# Substitutions in an antibody Fv against a Transposase IS200-like domain-containing protein

The binder covered a patch of the Transposase IS200-like domain-containing protein formed by a helix, the neighbouring strands and a connecting loop. Every structure and binding outcome described here was computed rather than measured.

Target sequence: MGVTLRTNANIAFQCAYHVVWCPKYRRKVIGGRMERRLKEIIVEVIEEKGAWLIEMETMPDHVHLLVEVDPQYGVHKLVKAIKGRSSRLLREEFPWLRSRLPSLWTNSYFVATVGGAPLSVIKRYVETQKDR

Starting Fv: VH: DVQLQESGPSLVKPSQTLSLTCSVTGDSNTGAFWSWIRKFPGNRLEYMGFVTYEGSTSYNPSLKSRISITRDTSKNQYYLDLNSVTTEDTATYYCANHFRGYWGQGTLVTVSA VL: DIVLTQSPATLSVTPGNSVSLSCRASQSITSNLHWYQQKSHESPRLLIKYAFMSLSGIPSRFSGSGSGTDFTLSINSVETEDFGMYFCQQTYSYSSTFGGGTKLEIK

Predicted complex (target, then binder):
């Protein structure tokens, strides 16, 4: 895959990523006030880690980000930070998450570089999270 | 408690290089995007570009041939150089933290013969 | 470049009344739009980020909405300290842009 480069005089970020992850068992828990808080937490972590958020879409059963970060080892740390902090904070703020799920998120996430996976691949990933 | 302050000349002659310094106190965030924005007479704002703590930059394409944004992390300072200025570069120049919403007070730079 | 068109250019309002300020993008920018207030002789103040997220310390009378191309900043029960310029900014692209601004003034 080619790296999308911004034109500038000095340095460009090399990679943007599609990132997708799901609640445990792909449960439809993202909505209402919880969804709003999730988006706020995502933005906070992105700002702290120096990434650039391009797109953020939340569905009841998954989260999709388009984000530019430093090399691939940076996107992994970013996603771990988002999932970890959001799980802790959201389970504190919305106790019904604790009673419904043993953990907020599945252990995995999907990642692809820009121009990467077609919609069918992303949909298949989300569908496989139902039993996880 | 983060403060940003612009400094540099208030008057620059056409064809010269405009050089400004942004001094940051109260916080030094390695993940931050440090931006320069200018406001023209008539209240039009223009985003000029940014530099990160690590040295990565992005510039407004309309300024790309004339602009350089650099930093000195040991002094927590960020610099704007704009080459070959004309009277159309007369503006109030701000430095800002892209994500945190902190802005300097702004410094008016007039380009005049 | 992504053009942001703010309307109206000037909005006159009596304190206590509510207003809505518009920002329209020339292409979808998802929710990657931010609202600033700038009073005379002050630096811009970030009010709302990512269309709806109020910064800490921003009065609850300010709220943001919209996604895609059409965005609104709402001020419920305008107070005298709210008069000044309001700008929208998109950061969907690294070539960020601002709208032309709306002047909110006393009627």
């Amino acid at each position: 895959m080619g790296v999308t480069l911004r034109t500038n005089a000095n340095i460009a970020f090399q990679c943007a990523y599609h990132v997708v992850w799901c609640p445990k068992y792909r449960r439809k828990v993202i909505g209402g006030r919880m969804e709003r808080r999730l988006k706020e937490i995502i933005v906070e972590v992105i700002e702290e880690k120096g990434a650039w958020l391009i797109e953020m879409e939340t569905m009841p059963d998954h989260v999709h980000l388009l984000v530019e970060v430093d090399p691939q080892y940076g996107v992994h740390k970013l996603v771990k930070a988002i999932k970890g902090r959001s799980s802790r904070l959201l389970r504190e703020e919305f106790p019904w998450l604790r009673s419904r799920l043993p953990s907020l998120w599945t252990n995995s996430y999907f990642v692809a570089t820009v121009g990467g996976a077609p919609l069918s691949v992303i949909k298949r990933y989300v569908e496989t999270q139902k039993d996880r | 408690d983060v403060q940003l302050q612009e400094s540099g000349p208030s008057l620059v002659k056409p064809s010269q290089t405009l050089s400004l310094t942004c001094s940051v106190t109260g916080d030094s965030n390695t993940g931050a995007f440090w931006s320069w924005i200018r406001k023209f007479p008539g209240n039009r704002l223009e985003y000029m570009g940014f530099v990160t703590y690590e040295g990565s930059t992005s510039y407004n394409p309309s300024l790309k041939s004339r602009i350089s944004i650099t930093r000195d992390t040991s002094k927590n300072q960020y610099y704007l150089d704009l080459n070959s200025v004309t009277t159309e570069d007369t503006a109030t120049y701000y430095c800002a933290n892209h994500f945190r919403g902190y802005w300097g007070q702004g410094t008016l730079v007039t380009v005049s013969a | 470049d992504i053009v942001l068109t703010q309307s109206p250019a000037t909005l006159s309002v009596t304190p206590g009344n509510s207003v809505s300020l518009s920002c329209r993008a020339s292409q979808s920018i998802t929710s990657n739009l931010h609202w600033y207030q700038q009073k005379s002789h002050e630096s811009p103040r970030l009010l709302i980020k990512y269309a709806f997220m109020s910064l800490s310390g921003i009065p609850s009378r300010f709220s943001g909405s919209g996604s895609g191309t059409d965005f609104t900043l709402s001020i419920n029960s305008v107070e005298t300290e709210d008069f000044g310029m309001y700008f929208c900014q998109q950061t969907y692209s690294y070539s960020s842009t601002f709208g032309g601004g709306t002047k909110l003034e006393i009627k």

Numbering is sequential along each chain. Binder residues are marked HC (heavy chain) or LC (light chain), and all others belong to the target. Each mutant was made from, and compared with, the best design up to that point, called the template.

## 1. LC S93I + LC Y94L

In CDR-L3, LC S93 grazed target W52, while LC Y94 lay against R6, W52 and E68 and hydrogen-bonded to E68. The pair was a predicted downgrade to binding, and no reliable pose emerged. Leucine cannot donate a side-chain hydrogen bond to E68, but either substitution could have been responsible.

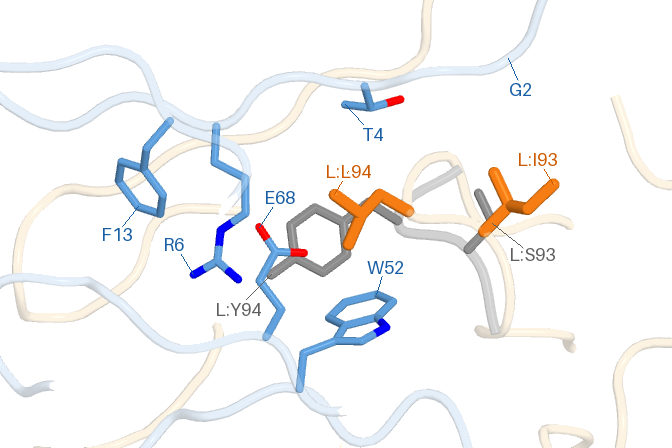
LC S93I + LC Y94L near target R6, W52 and E68, with old side chains gray, new ones orange and target residues blue. Each close-up shows one of several predicted models, with close polar atoms joined by dashes; only those that persist from model to model count as bonds in the text.

## 2. LC F52S

LC F52 in CDR-L2 rested on target R36 and K39 and made a backbone hydrogen bond to R36. The mutant was predicted to bind more avidly and became the template. Serine made no persistent target contact, so the contacts did not explain the gain, although they suggested that the ring was dispensable.

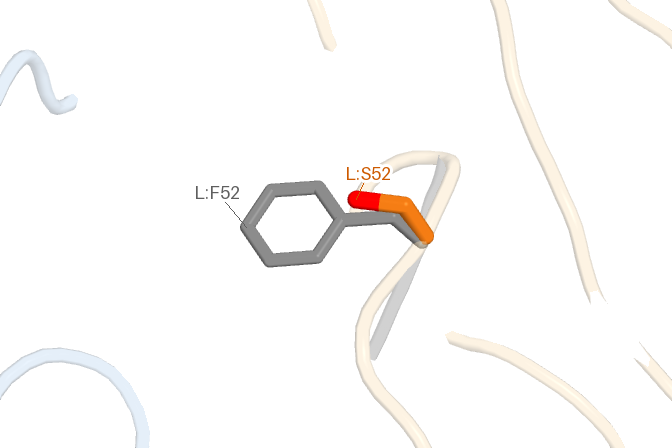
LC F52S, with no target residue near enough to show.

## 3. LC S93V

LC S93, with its marginal contact to target W52, was now changed alone. The predicted interface was far worse than the template's, and the binder could not be placed with confidence. So faint a contact did not account for this; the loop may have needed a polar side chain here.

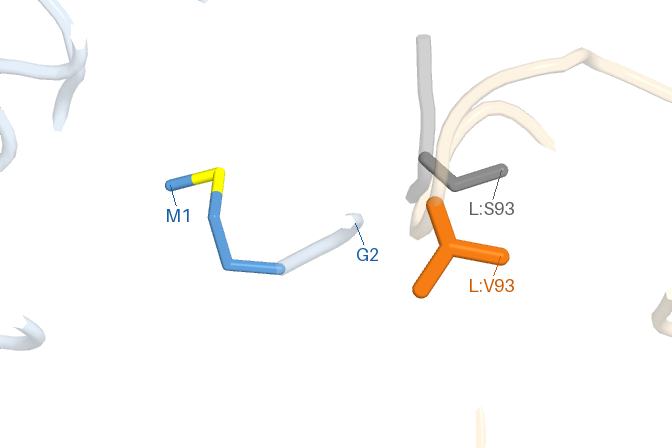
LC S93V with target M1 and G2.

## 4. HC E54L + HC G55P + LC Y94R

In CDR-H2, HC E54 sat near the like-charged target D70 and HC G55 brushed N8, while LC Y94 contacted R6, W52 and E68. Predicted binding dropped steeply, and the Fv adopted a different pose. There HC L54 met H62, K123 and V126, HC P55 had no lasting contact, and LC R94 formed a salt bridge with E35. These contacts apparently did not make up for leaving the original arrangement.

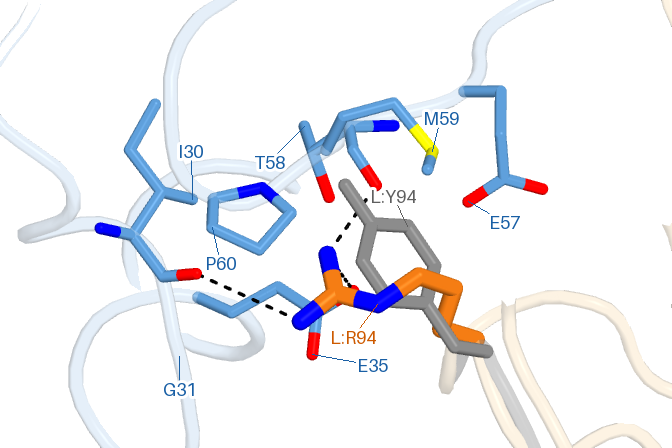
LC Y94R with target I30, E35, T58, M59 and P60.

## 5. HC F99H + LC N32T + LC Y92V

HC F99 in CDR-H3 lay on target E47 and W52, LC N32 in CDR-L1 hydrogen-bonded to the backbone of L53 and I54, and LC Y92 in CDR-L3 touched I54. The computed effect was strongly unfavorable for binding, leaving no dependable pose. Threonine may have been too short to reach the strand's backbone, though two aromatic contacts were altered as well.

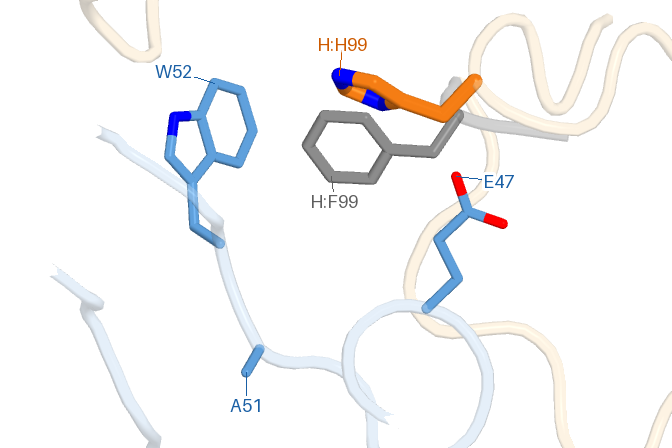
HC F99H with target E47, A51 and W52.

## 6. HC F99Y + LC T30S

HC F99 contacted target E47 and W52, and LC T30 in CDR-L1 touched E55 and hydrogen-bonded to the I54 backbone. The pair improved predicted binding and was carried forward. HC Y99 retained E47 and LC S30 retained E55, but neither added a contact, so the source of the gain was unclear.

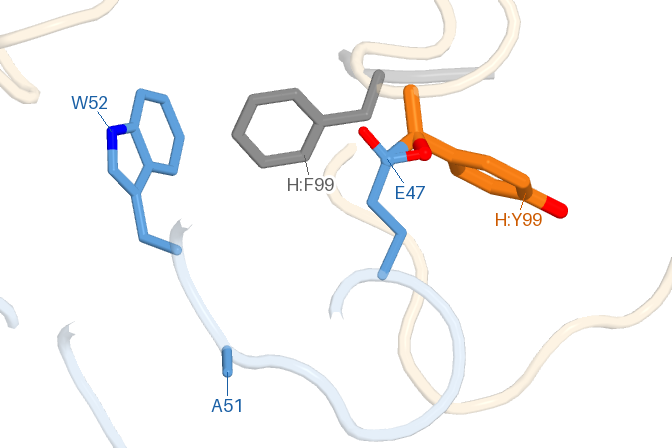
HC F99Y with target E47, A51 and W52.

## 7. HC T57H + HC Y99N + LC N32M

HC T57 in CDR-H2 paired backbone to backbone with target T7, HC Y99 lay on E47, and LC N32 bonded to the L53 and I54 backbone. The combination was a large predicted downgrade and yielded no credible pose. Methionine cannot reproduce the amide's hydrogen bonds and asparagine lacks the ring's packing surface, so several losses may have added up.

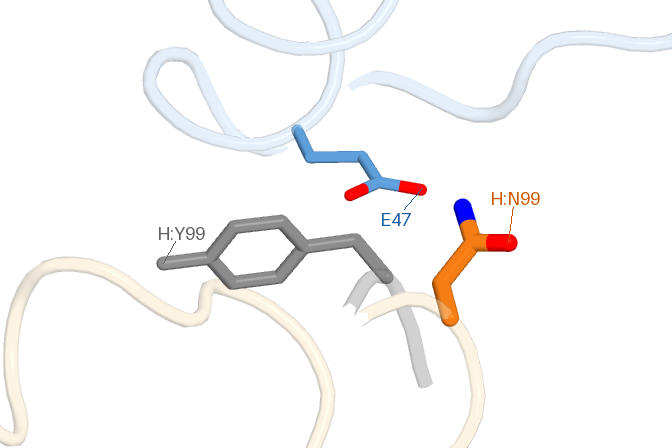
HC Y99N with target E47.

## 8. HC G31K + HC A32G + HC H98L

In CDR-H1, HC G31 skimmed target E47 through G50 and HC A32 grazed E47, while HC H98 in CDR-H3 rested on W52. The mutant was predicted to bind about as well as the template, which was retained. HC K31 reached K49 and G50, and HC G32 brushed G50. HC L98 lost W52 while HC Y99 gained it, possibly an even exchange.

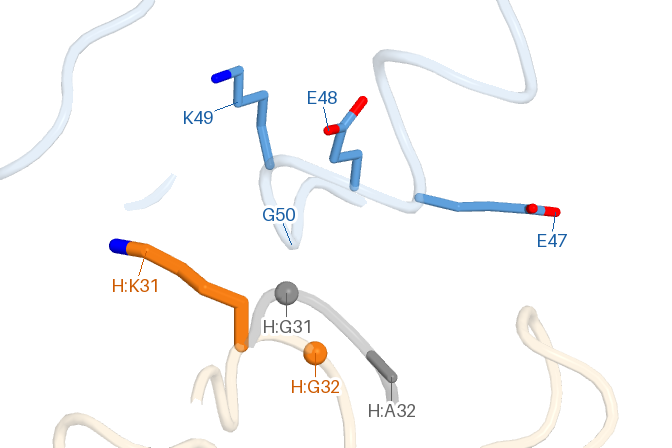
HC G31K + HC A32G with target E47, E48, K49 and G50.

## 9. LC S54R + LC Y92M + LC Y94D

LC S54 in CDR-L2 grazed target E40, and LC Y92 lay on I54 and E55, bonding to the latter. LC Y94 covered T4, L5, R6, W52 and E68, bonding to R6 and E68. The modelled interface was much worse, and the pose shifted.

LC R54 still only grazed E40, LC M92 kept just I54, and LC D94 gained a salt bridge with R6 but lost W52 and E68. HC H98 and LC T91 also lost contacts with W52, as did LC S30 with E55. One ion pair probably could not offset this loosening.

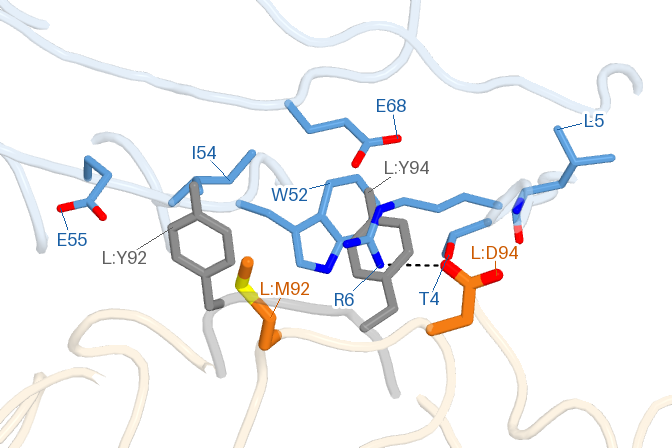
LC Y94D + LC Y92M with target R6, W52, I54, E55 and E68.

## 10. HC S56V + HC R100E + LC Y92N

HC S56 in CDR-H2 touched target R6, HC R100 in CDR-H3 brushed E47, and LC Y92 engaged I54 and E55. Predicted binding fell sharply, and no trustworthy pose was found. A glutamate beside E47 and the loss of the ring over I54 were both plausible causes.

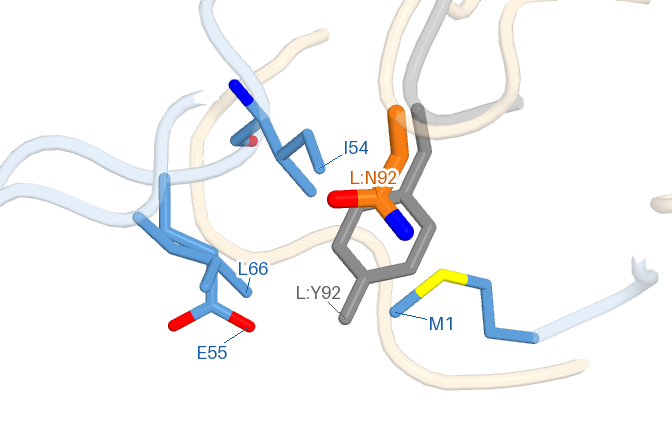
LC Y92N with target I54, E55 and L66.

## 11. HC Y99F

This substitution removed the hydroxyl from HC Y99, which lay on target E47. The computed effect on binding was neutral, and tyrosine stayed. HC F99 contacted both E47 and W52, while HC H98 lost W52. Either ring seemed adequate, hinting that LC T30S had contributed to the gain in mutant 6.

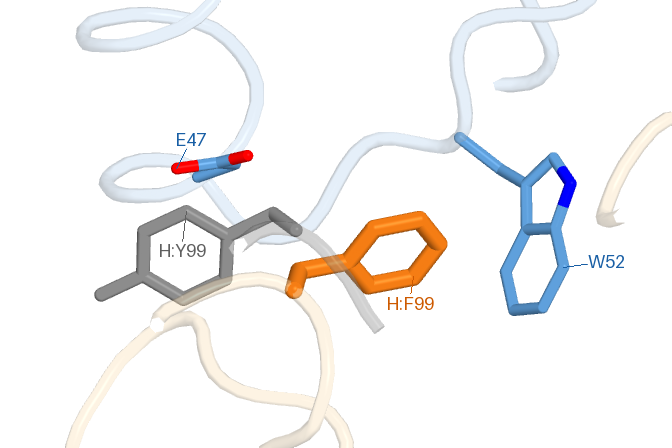
HC Y99F with target E47 and W52.

## 12. HC G31D

HC G31 made only glancing contact with target E47, E48, K49 and G50. The substitution severely impaired predicted binding, even though aspartate formed a salt bridge with K49. Repulsion from E47 and E48 may have outweighed that bridge, consistent with the tolerance of lysine here in mutant 8.

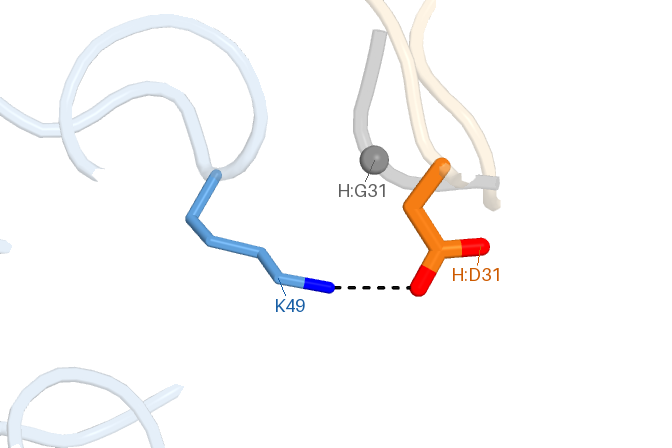
HC G31D with target K49.

## 13. HC N29I + LC Y50F + LC Y94F

HC N29 in CDR-H1 grazed target E47 and E48, LC Y50 in CDR-L2 lay on V43 and L53, and LC Y94 bonded to R6 and E68 beside W52. The set was a major predicted downgrade, with no convincing pose. All three substitutions removed polar groups, and the hydrogen bonds of LC Y94 were a likely, though unisolated, loss.

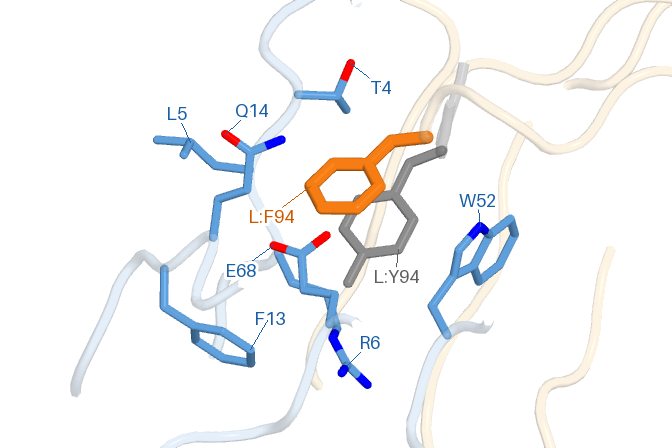
LC Y94F with target R6, W52 and E68.

## 14. HC F33Y + HC T57A + HC S58L

HC F33 in CDR-H1 covered target R6, G50, A51 and W52, while HC T57 and HC S58 hydrogen-bonded to the backbone of T7 and L5, respectively. The mutant was predicted to bind far less avidly, in a shifted pose. HC Y33 bonded to the G50 backbone and kept W52 but lost R6 and A51. HC A57 and HC L58 only skimmed the target, suggesting that CDR-H2 had lost its hold on the N-terminal segment.

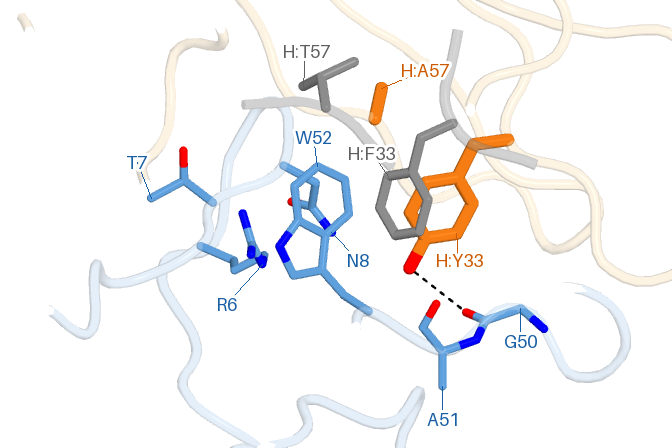
HC F33Y + HC T57A with target R6, T7, G50, A51 and W52.

## 15. HC R100K + LC T91S + LC Y94Q

HC R100 brushed target E47, LC T91 in CDR-L3 made a backbone hydrogen bond to W52, and LC Y94 spanned T4, L5, R6, W52 and E68. The predicted interface was better, and this mutant became the template.

HC K100 formed a salt bridge with E47, and LC S91 kept its bond while also packing against W52. LC Q94 preserved the W52 contact and the E68 hydrogen bond, showing that a ring was not essential there in the model. HC Y99 additionally reached V43 and I46. The Fv seemed to sit closer to the helix, but no single substitution could be credited.

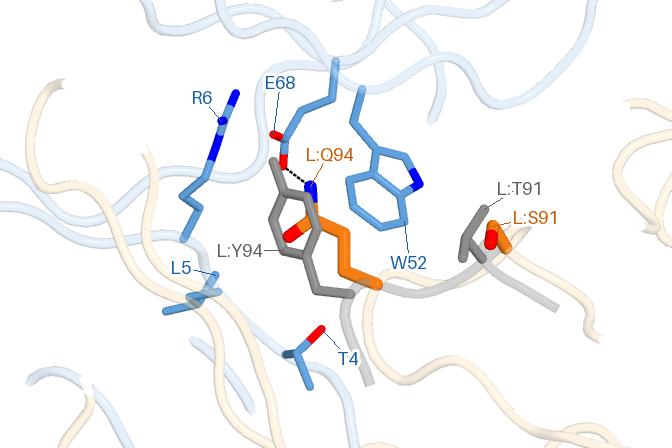
LC Y94Q + LC T91S with target R6, W52 and E68.

## 16. LC S93T

LC S93 still had only a faint contact with target W52. Predicted binding stayed level, and serine was retained. Threonine grazed W52 in the same way. Because it resembles valine in shape, its hydroxyl may explain the contrast with mutant 3, although the templates differed.

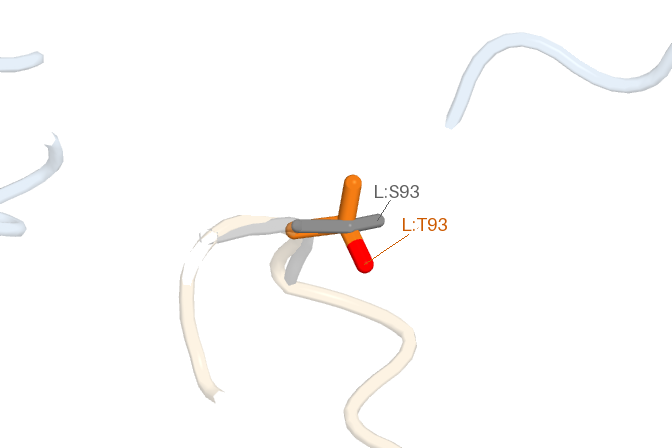
LC S93T, with no target residue within drawing range.

## 17. HC Y99N

HC Y99 now lay across target V43, I46 and E47 and hydrogen-bonded to the backbone of A51 and L53. The computed effect was strongly unfavorable, and no reliable pose remained. Asparagine was probably too small to span helix and strand, as either aromatic ring could.

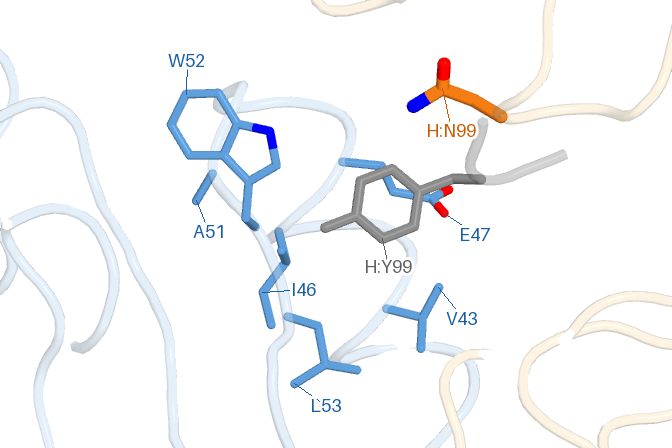
HC Y99N with target V43, I46, E47, A51, W52 and L53.

## Final design and target preferences

Mutant 15 was the best design overall, carrying HC F99Y + HC R100K + LC T30S + LC F52S + LC T91S + LC Y94Q. It was predicted to bind far better than the starting Fv, with a confidently modelled interface.

Final Fv: VH: DVQLQESGPSLVKPSQTLSLTCSVTGDSNTGAFWSWIRKFPGNRLEYMGFVTYEGSTSYNPSLKSRISITRDTSKNQYYLDLNSVTTEDTATYYCANHYKGYWGQGTLVTVSA VL: DIVLTQSPATLSVTPGNSVSLSCRASQSISSNLHWYQQKSHESPRLLIKYASMSLSGIPSRFSGSGSGTDFTLSINSVETEDFGMYFCQQSYSQSSTFGGGTKLEIK

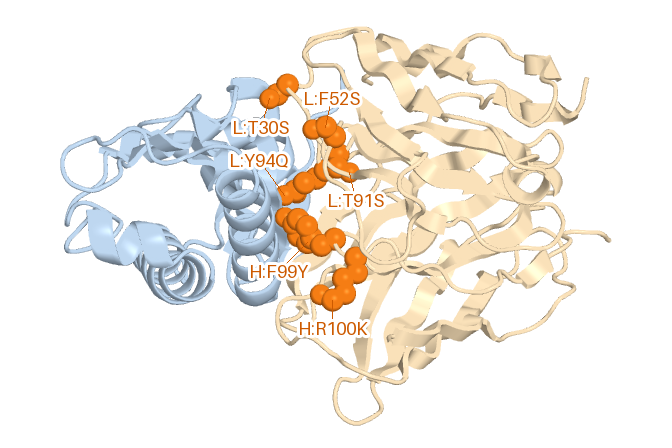
The final complex, with the target pale blue, the binder pale orange and side chains that differ from the start as orange spheres.

The predictions favored enclosing target W52 with HC F33, HC F50, HC H98, LC S91 and LC Q94. Along the helix, they favored an aromatic ring at HC 99, and the best design paired HC K100 with E47 and laid LC Y50 and LC M53 on V43. Polar groups anchored the strands: LC N32 to the L53 and I54 backbone, LC Y92 to E55, LC Q94 to E68 and HC T57 to T7. Support for these anchors came from contacts and combined substitutions, so it was less direct.

Serine was favored over phenylalanine at LC 52, and serine or threonine suited LC 93. The clearest changes to avoid were valine at LC 93, asparagine at HC 99 and aspartate at HC 31, beside the acidic end of the helix. A new salt bridge did not by itself ensure better predicted binding; the favored designs kept the packing around W52 and the hydrogen bond to E68 intact.